# Reading the interface of a minibinder against ribosomal protein bS6

The binder covers a surface of small ribosomal subunit protein bS6 made of hydrophobic strands edged with arginines, a loop bearing a phenylalanine, and an adjoining helix. All structures and binding effects described here are computed predictions, not experimental results.

Target sequence: MRLYDIVALVTPDLNDEDAQKVASEYRKILSDGGAEIVKDETWGRRRLAFPILRKREAYYHYFQVSAEPAAIAETERRMKLSDQVLRHLAVRADLELKRAAKSAVRQREKAAKRPPRPPAPMAPTVPPPSAEASAPAEKGEPS

Starting binder, 73 residues in four helices: NDIERAQTAFNIFVVRRGSTIVAIVLARLLEELDRSDDRELVREIKRAFREFIAEDDVDDEDADRFRDILRSQ

Computed backbone of the complex, before any changes:
Amino acid sequence: MRLYDIVALVTPDLNDEDAQKVASEYRKILSDGGAEIVKDETWGRRRLAFPILRKREAYYHYFQVSAEPAAIAETERRMKLSDQVLRHLAVRADLELKRAAKSAVRQREKAAKRPPRPPAPMAPTVPPPSAEASAPAEKGEPS
Amino acid sequence: NDIERAQTAFNIFVVRRGSTIVAIVLARLLEELDRSDDRELVREIKRAFREFIAEDDVDDEDADRFRDILRSQ
Repeated sequence: MRLYDIVALVTPDLNDEDAQKVASEYRKILSDGGAEIVKDETWGRRRLAFPILRKREAYYHYFQVSAEPAAIAETERRMKLSDQVLRHLAVRADLELKRAAKSAVRQREKAAKRPPRPPAPMAPTVPPPSAEASAPAEKGEPS
Repeated sequence: NDIERAQTAFNIFVVRRGSTIVAIVLARLLEELDRSDDRELVREIKRAFREFIAEDDVDDEDADRFRDILRSQ
């Protein structure tokens, strides 16, 4: 079994409850395929930096799983066929974490050779999703 | 295709600040864009990425990693 990170971007046409049901369906598909769920997190409804299928927002859902490659492939296949999953990305977390850790070590070694510089001023430049203004869009449950 | 994957990876990157998967997604994004003919998309991603790095929330380690990736383009 291998460690995988999976992110699903679910259509904003659903309300929060139905978007969570979609995530629960994929959790079940993963579990039925023999995957062990290590992390299961909603990142919420977020604005997209690049629109997808004319949508400007999506629900983000994250799984970290220990699974056989076949279980991941089946989950991805189902996500591709779904009208509710706009996009997804699955990566081998154990391999990519090793690559990132090696890169971070090299960057720390470089930084240690030069004096650190003061960070930029601490000011939020990305507002909280003002789509919390679309929390009233829970009224978007008018089916 | 490579453009859809790059857009997806970048959309995830903007949401996942300060995590190892952010670095993985970024590396894949820029490698795939290096092969892309869509120069406008590449420019927009680089601009958005520079704006994101300039935010105070980004860890210094991650910011340095991201700047190195941008220079390799």

Each candidate alters the parent sequence, meaning the best design so far. Substitutions always refer to the binder.

## V14A/I24L/E61D/D68S

Q: What does V14A/I24L/E61D/D68S do to the starting design?

A: Predicted binding is essentially unchanged, so the parent sequence stays. In helix 2, position 24 trades target E96 and L97 for A100, while the binder shifts and its R28 loses a salt bridge to target E96. The other substituted positions make little or no contact.

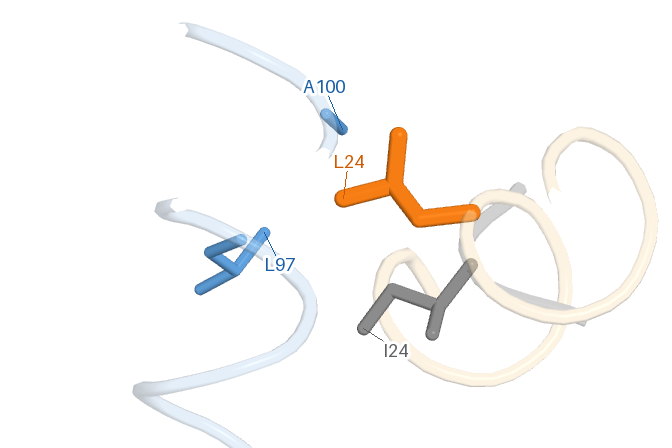
I24L near target L97 and A100, with the old side chain gray, the new one orange and target residues blue. Dashes in these pictures mark polar contacts in a single prediction; the text follows the consensus of the predictions, so the two can differ.

## T8E/N11Y/T20I/E44L

Q: How does T8E/N11Y/T20I/E44L fare?

A: It brings a large predicted loss, and the binder cannot be placed reliably. In the parent sequence, N11 in helix 1 hydrogen-bonds to the backbone of target A49 and F50. Tyrosine probably cannot reproduce that amide's geometry, though the other substitutions may share the blame.

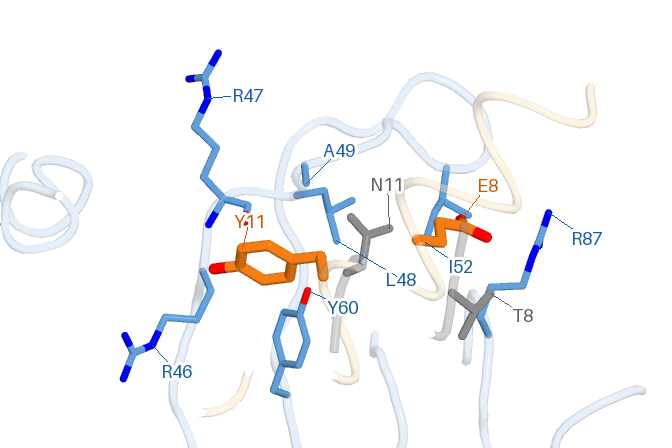
N11Y and T8E near target L48, A49, Y60 and R87.

## T8I

Q: What happens with T8I alone?

A: The candidate ranks far lower, with no dependable placement. Binder T8 only grazes target R87 and H88, so its contacts explain little. A small polar side chain may suit this polar edge better than isoleucine.

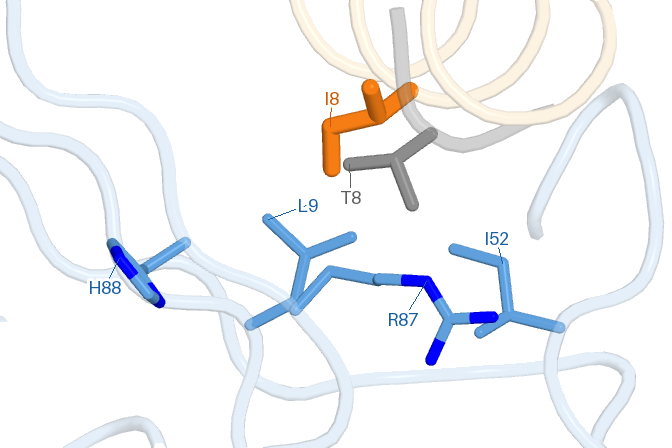
T8I beside target L9, R87 and H88.

## T8D/I12L/V15L/R28W

Q: Where does T8D/I12L/V15L/R28W rank?

A: Far lower, and its position on the target is uncertain. Binder I12 normally rests on target V7, L9 and L89, and binder V15 on target W43, R46 and Y60. Leucines may fit these surfaces poorly, but the candidate also replaces T8 and the salt-bridging R28.

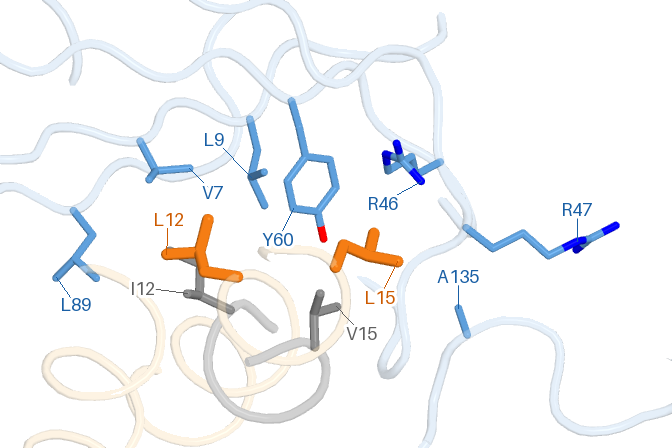
I12L and V15L near target V7, L9, R46, Y60 and L89.

## T8Q/V15S/A54F/D56V

Q: What follows from T8Q/V15S/A54F/D56V?

A: It is predicted to impair binding severely, leaving no trustworthy arrangement. Serine offers less hydrophobic surface than binder V15, and T8 changes again. Either could matter, whereas binder A54 and D56 have no stable contacts to lose.

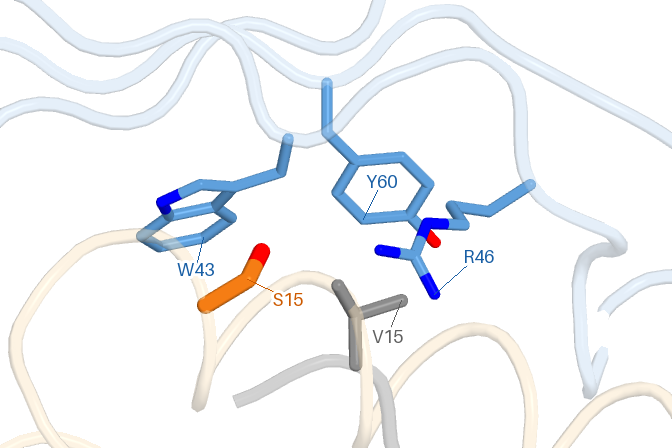
V15S beside target W43, R46 and Y60.

## R28L/E44G/E55D/D60Y

Q: How does R28L/E44G/E55D/D60Y compare with the parent sequence?

A: It ranks lower, and its placement is unclear. Leucine cannot form the salt bridge from binder R28 to target E96, and glycine may loosen helix 3. The first candidate loses that bridge without an overall penalty, so the bridge alone may not be the explanation.

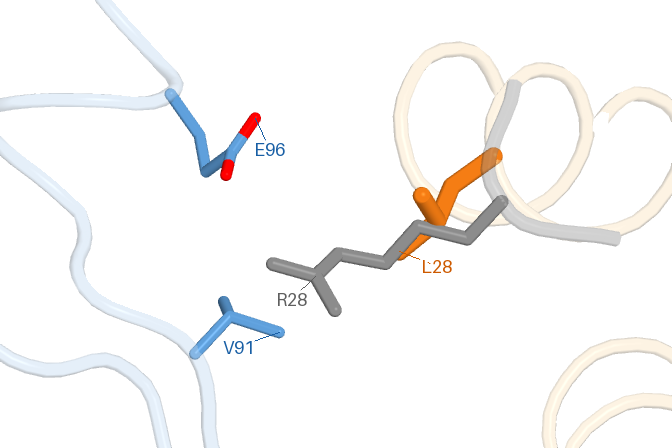
R28L near target V91 and E96.

## V22I/E61D/R65Y/S72N

Q: What is the effect of V22I/E61D/R65Y/S72N?

A: A predicted gain, and this becomes the parent sequence. Binder I22 now brushes target L89, and binder D61 brushes target R106, while Y65 and N72 in helix 4 make no lasting contact. The binder shifts, giving up some packing on target F50 and D5. These contacts neither explain the gain nor single out a substitution.

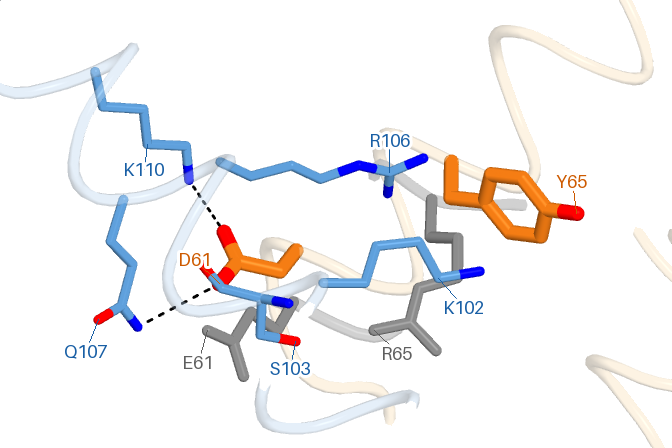
E61D and R65Y near target S103, R106 and Q107.

## E4L

Q: Does E4L change the ranking?

A: Hardly at all, and it is not kept. Binder E4 lies against target R87 and forms a salt bridge with it, whereas leucine only skims it. That bridge appears dispensable here.

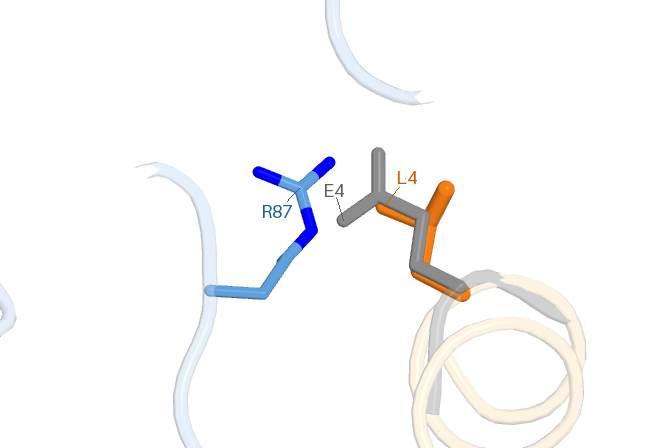
E4L beside target R87.

## T8I in the new parent sequence

Q: What does T8I do in this background?

A: It is predicted to impair binding. Binder T8 now sits against target R87; isoleucine reaches both R87 and H88, and the binder moves. More contact need not mean a better fit, and threonine's size or hydroxyl may again be what matters.

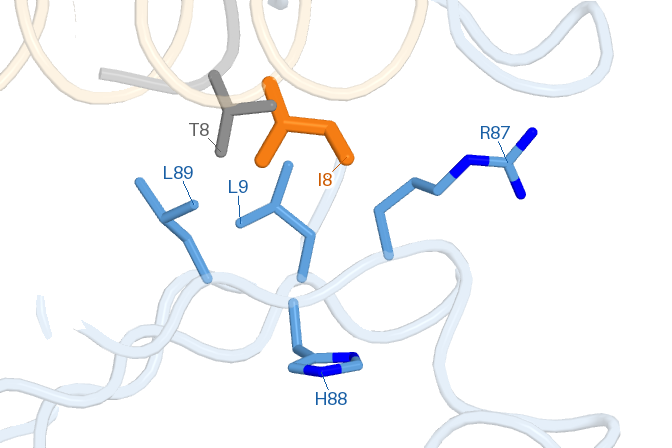
T8I among target L9, R87, H88 and L89.

## E44D

Q: What comes of E44D?

A: A predicted loss. Both side chains lie against target F50 from helix 3, but the binder shifts and its V25 meets target E96. Aspartate is shorter and less favorable in helices, which might contribute; the contacts alone give no clear cause.

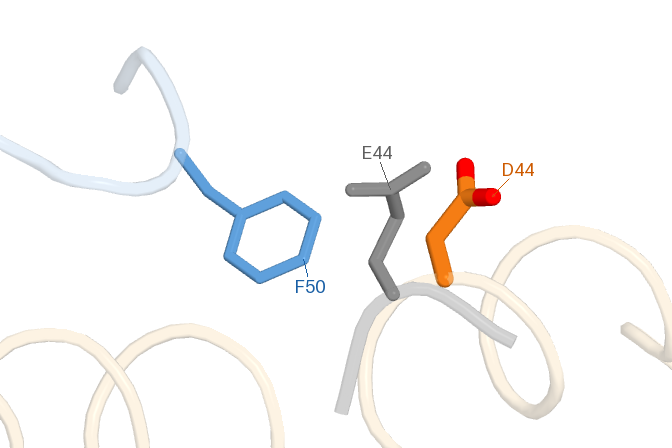
E44D beside target F50.

## R5E

Q: How does the design respond to R5E?

A: It is predicted to improve binding greatly and is carried forward. Where arginine only grazes target L89, glutamate settles against it. The binder repositions, bringing its V25 onto target E96, while its E31 gains a hydrogen bond to target S103 and a salt bridge to target R106. Reversing the charge plausibly eases repulsion from this arginine-rich surface, although E5 forms no salt bridge itself.

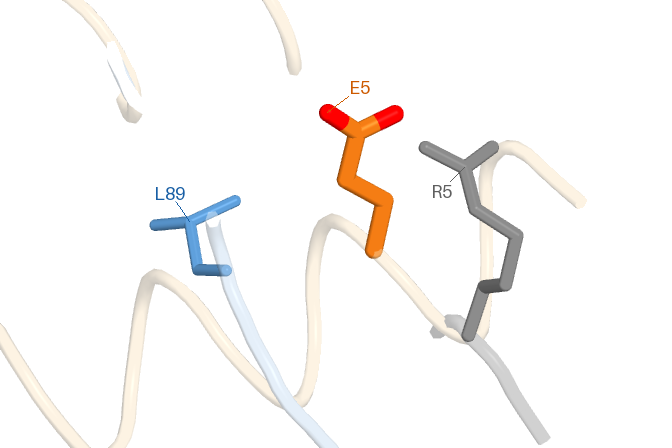
R5E beside target L89.

## F10I

Q: Where does F10I leave the design?

A: Far lower in rank. Binder F10 covers target A49 and F50, but isoleucine retains only F50. The binder shifts, and its E31 loses the hydrogen bond to target S103. The broad aromatic ring probably helps set the orientation of the whole binder.

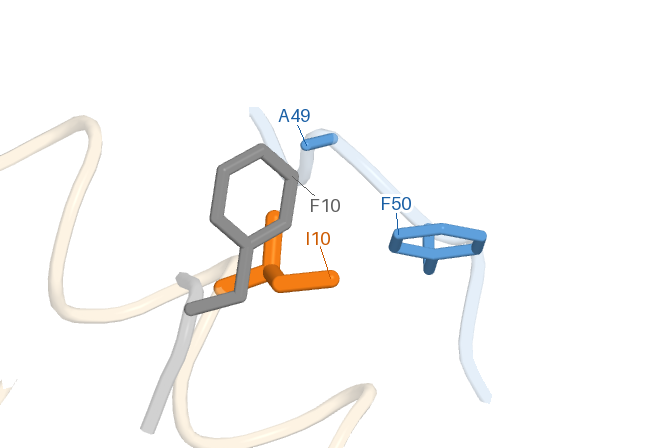
F10I beside target A49 and F50.

## F10I/E31R/D68H/I69K

Q: What about F10I/E31R/D68H/I69K?

A: The predicted loss is large. E31R removes bonds to target S103, R106 and Q107, D68H breaks a salt bridge to target R108, and I69K gives up packing on target Q107. Added positive charge probably suits this basic helix poorly, but F10I is already costly alone.

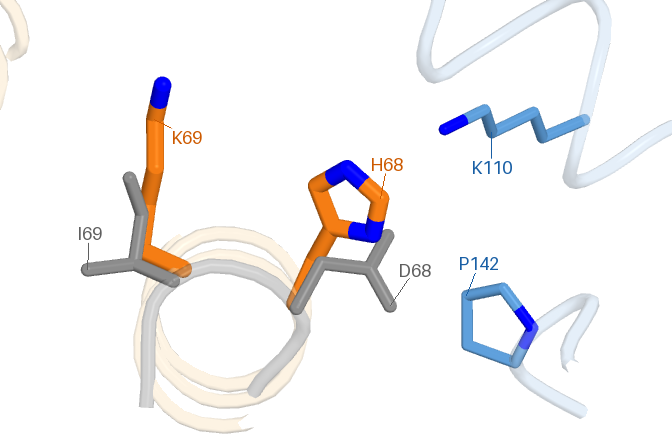
D68H and I69K with target K110 and P142.

## E5A/D64E/R71Y/N72D

Q: How does E5A/D64E/R71Y/N72D rank?

A: Much lower. Alanine no longer reaches target L89. At the end of helix 4, R71Y loses contact with target R114, and N72D loses hydrogen bonding to target Q107 and packing on K110. Both ends of the binder lose contacts, so the cause cannot be assigned to one.

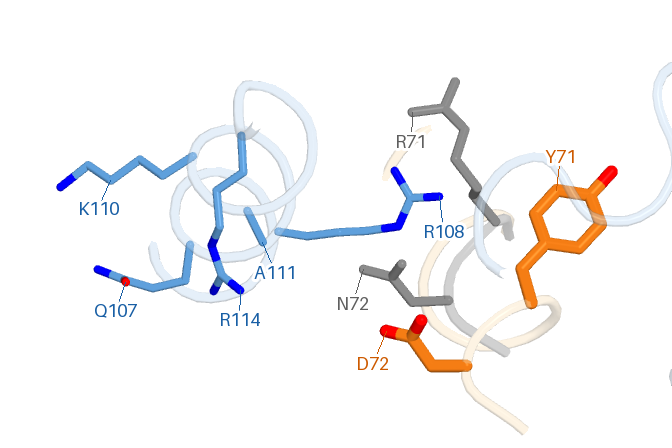
N72D and R71Y near target Q107, K110 and R114.

## I21Q/E31K/D68Q/R71Q

Q: What results from I21Q/E31K/D68Q/R71Q?

A: It is predicted to impair binding sharply. Binder position 21 keeps target A93 but loses L97, and the other substituted positions disengage. New contacts from binder R16 to target D5 and Y62 do not compensate. Losing the acids that pair with target R106 and R108 is a plausible contributor.

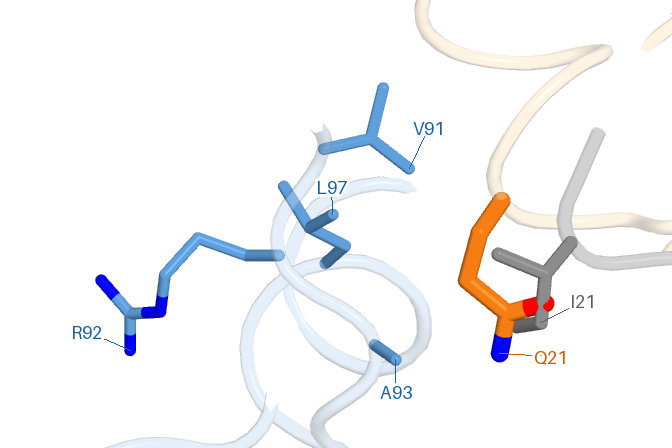
I21Q near target A93 and L97.

## A9I/R16E/I22H/V25Y

Q: What does A9I/R16E/I22H/V25Y yield?

A: A large predicted loss. Binder I9 gains packing on target L89, E16 stays against target W43, and H22 skims the target's strands. Binder Y25 keeps target V91 but loses E96 as the binder shifts. The extra bulk may disturb the seating, though no substitution is isolated.

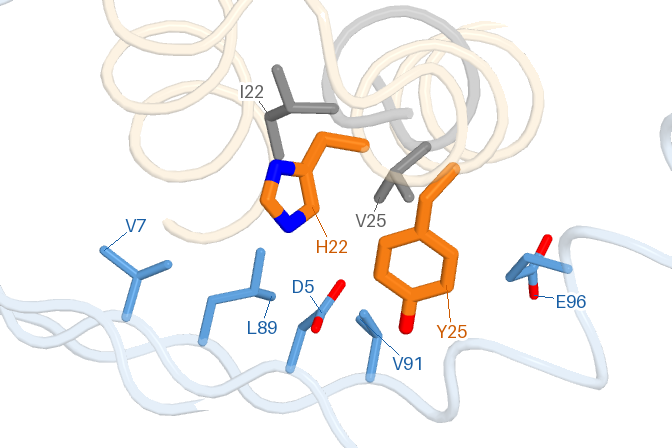
V25Y and I22H near target V7, L89, V91 and E96.

## What the predictions favor

The best design is R5E/V22I/E61D/R65Y/S72N, a large predicted gain over the start.

Final sequence: NDIEEAQTAFNIFVVRRGSTIIAIVLARLLEELDRSDDRELVREIKRAFREFIAEDDVDDDDADYFRDILRNQ

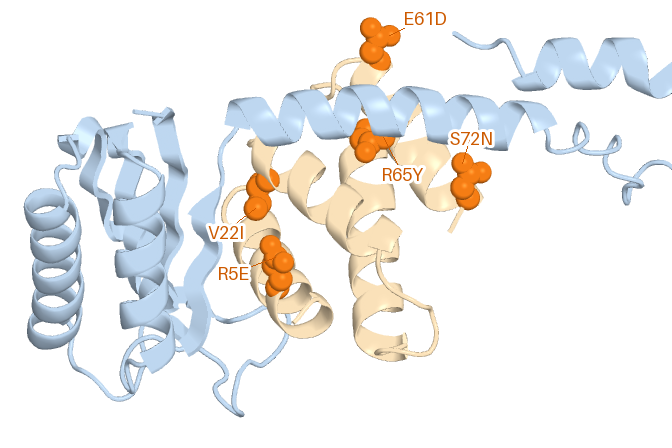
The final complex, with the target pale blue, the binder pale orange and side chains that differ from the start as orange spheres.

In binder helix 1, single substitutions give the clearest guidance: the predictions favor glutamate over arginine at 5, threonine over isoleucine at 8, and phenylalanine over isoleucine at 10, while position 4 tolerates leucine. In helix 3, they prefer glutamate to aspartate at 44.

Contacts and combined substitutions give more tentative support to an amide at binder position 11 for the target's loop backbone, and to aliphatic side chains at 12, 15, 21 and 25. Along the target's basic helix, the modelled interface uses binder acids E31 and D68, packing from Y65 and I69, and hydrogen bonds from R71 and N72.

The predictions therefore favor a hydrophobic center with acidic partners for the target's helical arginines. They argue against adding positive charge opposite those arginines, removing the ring at position 10, or crowding the target's strands with larger side chains.